Interviewer: What is the target?

Designer: A protein from Microbacteriaceae containing the N-terminal domain of a PadR transcription regulator. The binder is an 84-residue minibinder. All structures and binding effects here are computed predictions, not measurements.

Interviewer: The target sequence is: MYPEDRVQTNLRKGVLEWCALAVMRGGDVYGRDLARTLTGLGLLASEGSLYPLLSRLRESGWVQTRWVESASGPPRRYYRLTDAGRDAVTGFERTWAEVSASVDAALAPPGAAIPDVAEPPAPEPDTVVPQAQEGHPDA

The starting binder is: MSPIQRLIALLRRLADQSPDLREGLLIAQNIADDRAAGRTRQAAKQIETLRVNAKWYARRMPELGRLYREAGDELERAYRRAQQ

Where do they meet?

Designer: The binder's second helix faces target residues Y30, R32, E47, G48 and Y51. Its third helix runs past the target's helical S55 and E59, the strand residues W67 and R77, and the loop from S72 to P75.

Interviewer: Call the best design so far the template. Is the binder variant P19V/L26F predicted to gain or lose affinity against the start?

Designer: It gains predicted affinity and becomes the template. Both swaps lie in helix 2. V19 rests on target R32 as proline did, without the backbone hydrogen bond. F26 keeps leucine's contacts with target E47 and G48 and adds Y51. Better packing may outweigh the salt bridges that binder D20 and E23 lose with R32, but this step cannot separate the swaps.

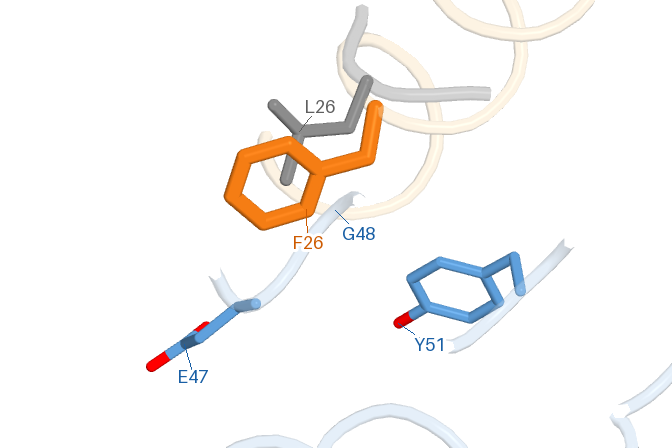
L26F beside target E47, G48 and Y51, with the old side chain gray, the new one orange and target residues blue. In every panel, a dashed line is a polar contact in that particular model; only those that persist from model to model count as bonds in the text.

Interviewer: Does K45L impair predicted binding?

Designer: No, it improves it, and L45 joins the template. This helix 3 lysine formed a salt bridge with target E59, whereas leucine lies against target S55 and R58. Nonpolar packing seems worth more here than that charge pair, even with two hydrogen bonds lost elsewhere.

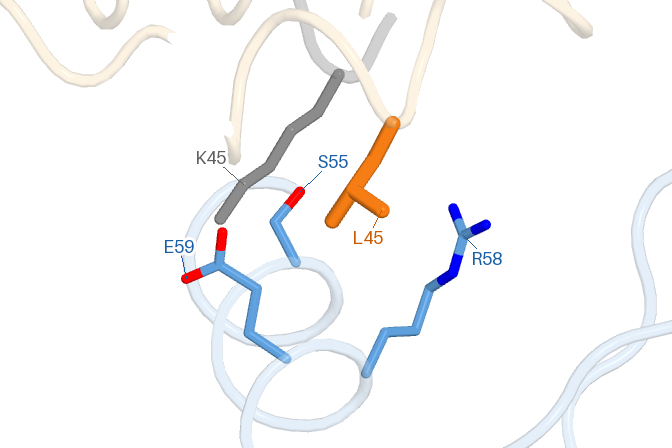
K45L with target S55, R58 and E59.

Interviewer: Is F26R modelled as a stronger binder?

Designer: No, far weaker. Arginine pairs with target E47, but gives up the ring's packing on G48 and Y51 and brings positive charge near target R32. The pose shifts, and binder E23 loses Y51. Repulsion and lost packing probably both contribute.

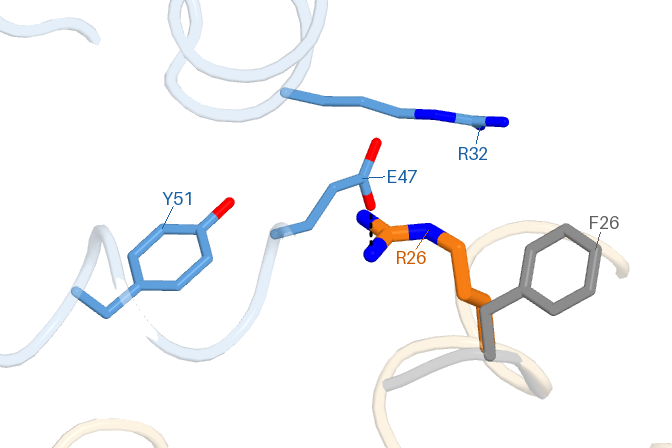
F26R with target R32, E47 and Y51, the old binder laid onto the new pose.

Interviewer: Does W56E make the binder less effective in the predictions?

Designer: Yes, far less. The helix 3 tryptophan covers the target loop from S72 to P75 and hydrogen-bonds to the G73 backbone. With glutamate, no reliable pose emerges, so its contacts are unknown. Presumably a small charged group cannot replace a broad ring against prolines.

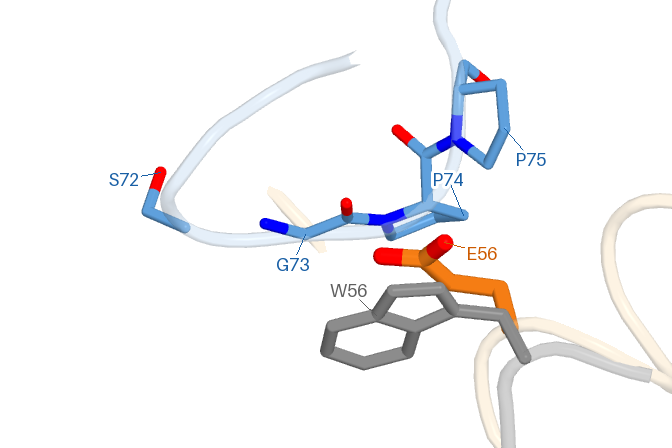
W56E with target S72 to P75, the variant laid onto the earlier pose.

Interviewer: Is L45Y expected to enhance or reduce affinity?

Designer: Neither, so L45 stays. Tyrosine keeps target R58, leaves S55, and gains packing and hydrogen bonds with target R77. The position appears to have room for a ring, but the extra contacts bring no predicted benefit.

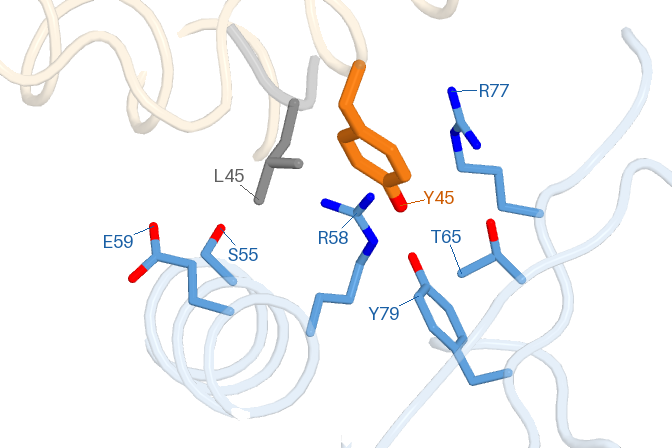
L45Y with target S55, R58 and R77 among its neighbours.

Interviewer: Does E23A gain or lose predicted affinity?

Designer: It loses a great deal. The glutamate in helix 2 lies against target Y30 and Y51 and hydrogen-bonds to both, while alanine scarcely reaches either. A carboxylate is a good acceptor for tyrosine hydroxyls, which likely makes this an anchor.

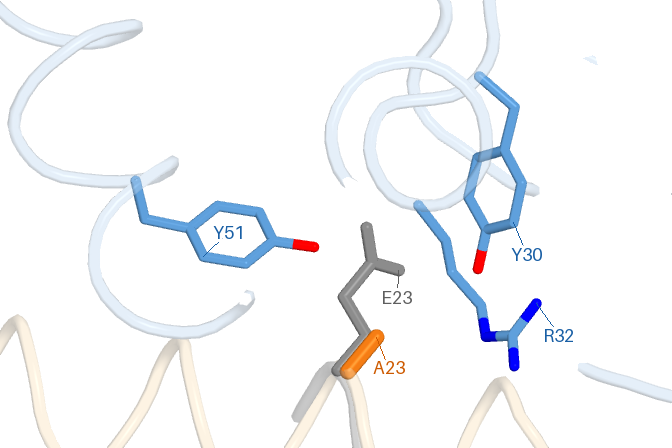
E23A with target Y30, R32 and Y51.

Interviewer: Does the reversal F26L impair modelled binding?

Designer: No, it is left about intact, and the template keeps F26. Leucine now touches the same target residues, E47, G48 and Y51, while binder R22 gains a salt bridge with E47. A ring seems unnecessary, hinting that V19 mattered more in the first step.

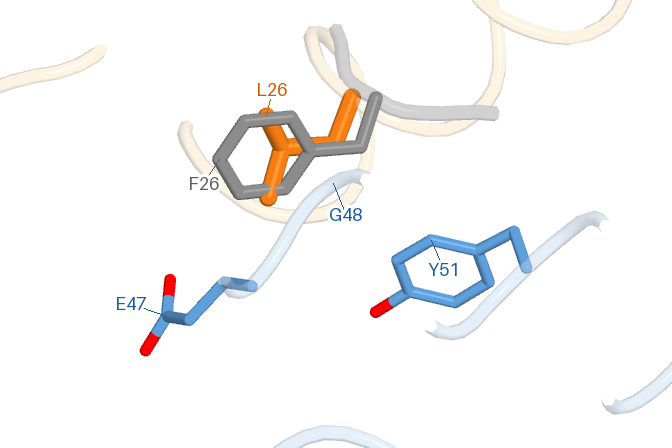
F26L with target E47, G48 and Y51.

Interviewer: Is L45M/Y57R a stronger binder by prediction?

Designer: No, much weaker, and the complex cannot be placed with confidence. In the template, L45 meets target S55 and R58, and Y57 rests on target P74. Since position 45 accepts tyrosine, I suspect the loss of the ring at 57, but neither swap is tested alone.

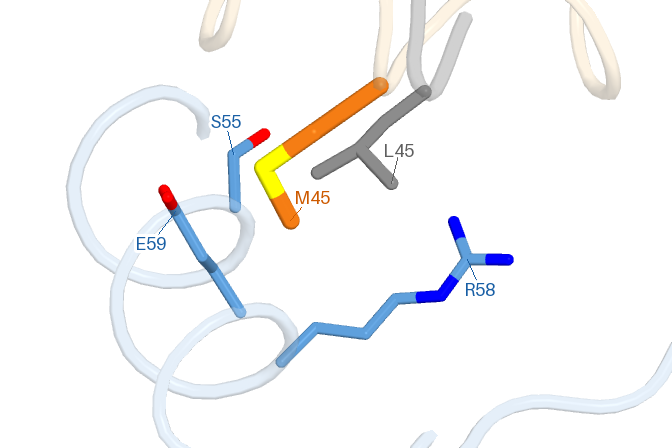
L45M with target S55, R58 and E59.

Interviewer: Is E48M predicted to make the binder less effective?

Designer: Yes, much less. This helix 3 glutamate packs against target W67, hydrogen-bonds to it and forms a salt bridge with target R77. Methionine only grazes W67. It offers length without charge or a good acceptor, which probably explains the loss.

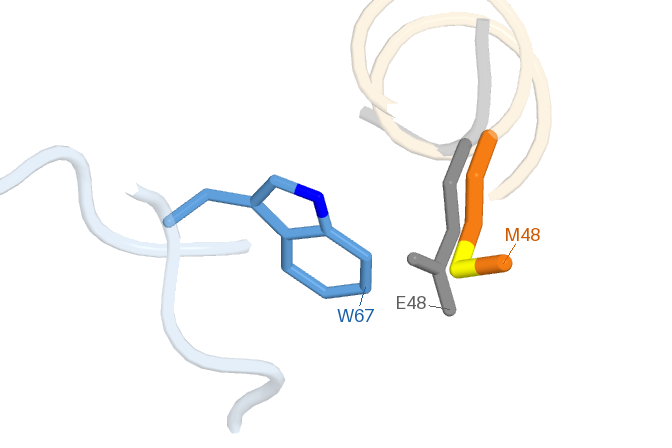
E48M with target W67, the old binder laid onto the new pose.

Interviewer: Should we expect Q42R to enhance or reduce affinity?

Designer: It is expected to enhance it, and R42 enters the template. Glutamine, in helix 3, touched only target E59. Arginine stretches along target S55 and R56 and forms a salt bridge with E59, while binder N30 gains a hydrogen bond to S55. Reach and complementary charge both seem useful.

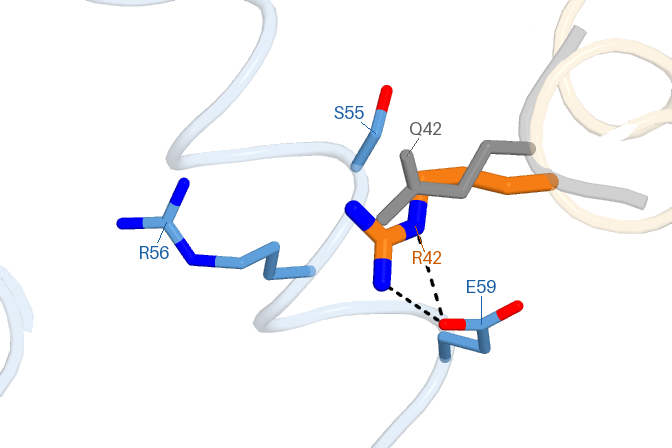
Q42R with target S55, R56 and E59.

Interviewer: Does E23Q/L45I gain or lose affinity in the model?

Designer: Predicted affinity falls sharply. Q23 hydrogen-bonds to target E47 and Y51 but abandons Y30. I45 keeps target R58 and trades E59 for R77, losing a backbone hydrogen bond. Breaking the two-tyrosine link fits the alanine result, though isoleucine may share the blame.

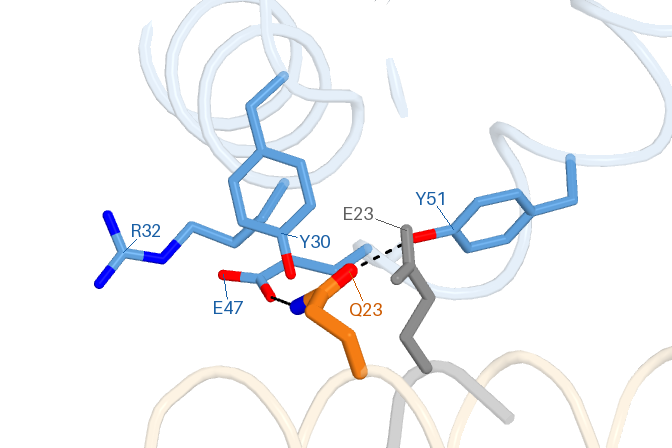
E23Q with target Y30, R32, E47 and Y51.

Interviewer: Does E23L alone impair predicted binding?

Designer: Yes, severely. Leucine makes neither tyrosine hydrogen bond and hardly contacts target Y30. The pose shifts, and binder F26 and N30 both come away from target Y51. Bulk evidently cannot stand in for glutamate's polar end.

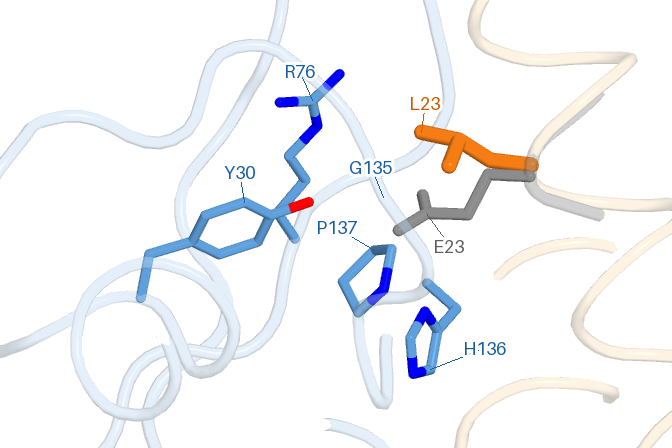
E23L with target Y30, R76 and G135 to P137, the old binder laid onto the new pose.

Interviewer: Is R22H predicted to be a stronger binder?

Designer: No, far weaker. R22 in helix 2 sits near target R32, so removing its charge might seem helpful. Histidine makes only glancing contact with R32 and E47, and binder N30 loses target Y51 and S55. The local contacts do not explain so large a drop.

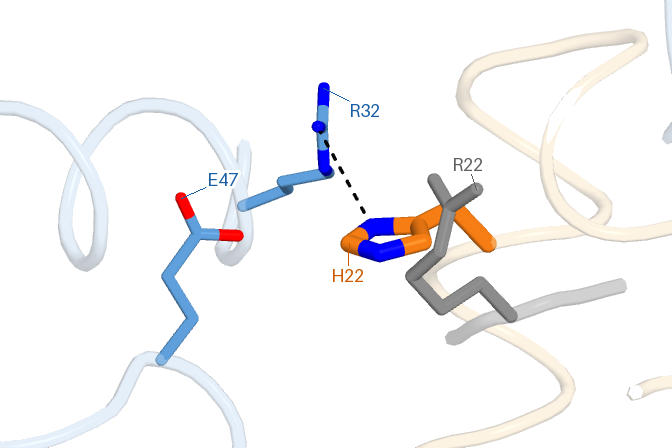
R22H with target R32 and E47.

Interviewer: Does F26Y leave the modelled binder less effective?

Designer: Yes, far less. Tyrosine meets target E47, G48 and Y51 just as phenylalanine does, but N30 again loses Y51 and S55. The added hydroxyl may be awkward to accommodate, although the contacts alone do not show why.

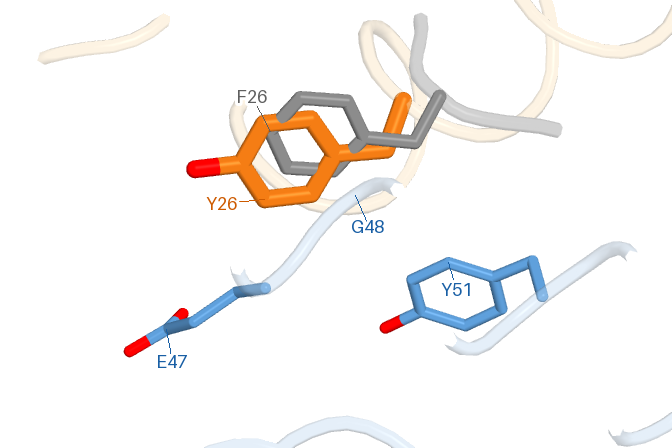
F26Y with target E47, G48 and Y51.

Interviewer: Is F26W expected to be enhancing or reducing?

Designer: Strongly reducing. Tryptophan keeps phenylalanine's three partners and adds target R32, but binder N30 moves from Y51 and S55 to the G48 backbone. Taken with leucine, arginine and tyrosine, this suggests a spot for a nonpolar side chain no larger than phenylalanine.

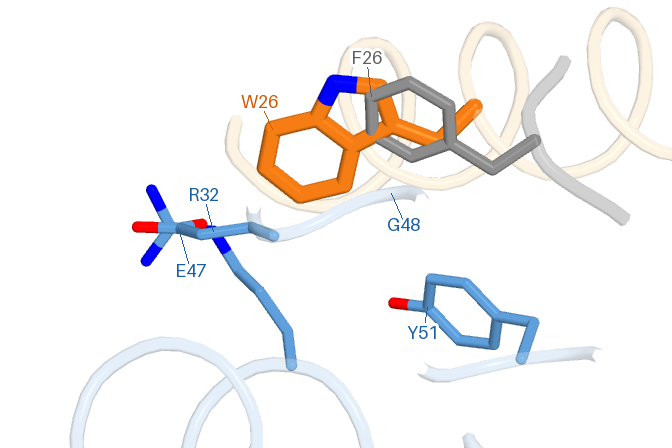
F26W with target R32, E47, G48 and Y51.

Interviewer: Does R42L gain or lose computed affinity?

Designer: It loses some. Leucine still lies against target S55, R56 and E59, but cannot form the salt bridge, and the N30 hydrogen bond to S55 disappears. That suggests arginine's charge contributes beyond its packing.

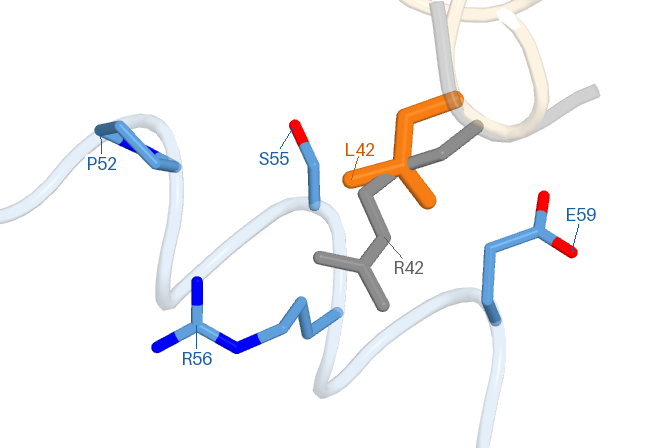
R42L with target P52, S55, R56 and E59.

Interviewer: Does V19P/R42Q, which restores two starting residues, impair predicted binding?

Designer: Yes, it is impaired. P19 regains its backbone hydrogen bond to target R32 but lacks valine's contact with Y30. Q42 only hydrogen-bonds to target E59, where arginine had a salt bridge and wider packing. The result fits the earlier gains, without showing each swap's share.

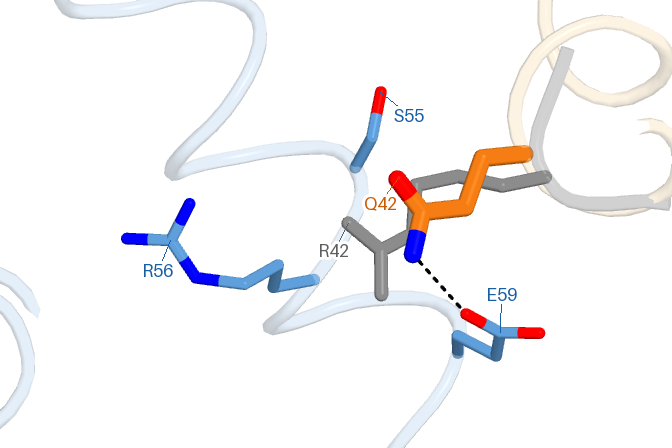
R42Q with target S55, R56 and E59.

Interviewer: Is V19W/I27M a stronger binder in the model?

Designer: No, it is predicted to be far weaker. W19 keeps target R32 but leaves Y30 for G31 and E47. M27, also in helix 2, touches target Y51 as isoleucine did, while binder E23 loses its hydrogen bond to Y51. The large ring may disturb that anchor, but methionine could contribute too.

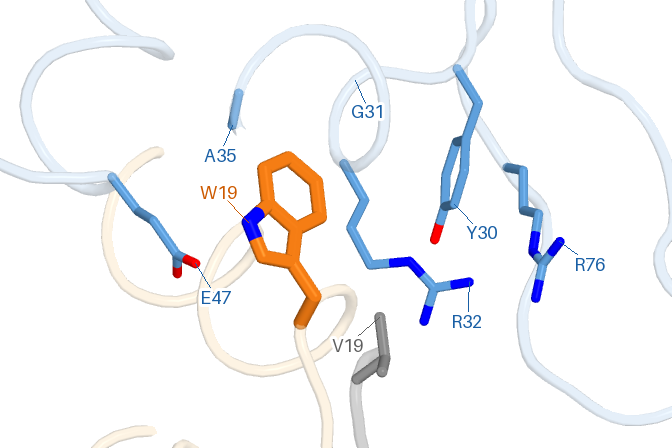
V19W with nearby target residues including Y30, G31, R32 and E47.

Interviewer: Which design comes out best overall?

Designer: The template carrying P19V/L26F/Q42R/K45L. It has a confidently modelled interface and is predicted to bind far better than the start.

Its sequence is: MSPIQRLIALLRRLADQSVDLREGLFIAQNIADDRAAGRTRRAALQIETLRVNAKWYARRMPELGRLYREAGDELERAYRRAQQ

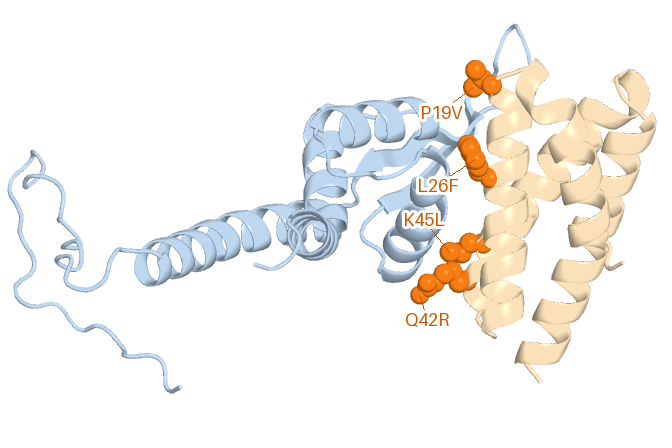
The final complex, with the target pale blue, the binder pale orange and side chains that differ from the start as orange spheres.

Interviewer: What does this target want from a binder?

Designer: The predictions favor three anchors: glutamate at binder position 23 bridging target Y30 and Y51, glutamate at 48 against target W67, and tryptophan at 56 over the target's proline-rich loop. Around them, they favor arginine at 42 to pair with target E59, leucine or tyrosine at 45 beside target R58, and phenylalanine or leucine at 26 against target G48 and Y51. Valine at 19 and tyrosine at 57 look worth keeping, though they are only changed alongside other swaps, as does R22, for unclear reasons.

They argue against uncharged replacements for either glutamate, an acid in place of W56, and larger or more polar side chains at 26. An extra contact is no sure gain, especially when it comes at the cost of the packing and hydrogen bonds around target Y51.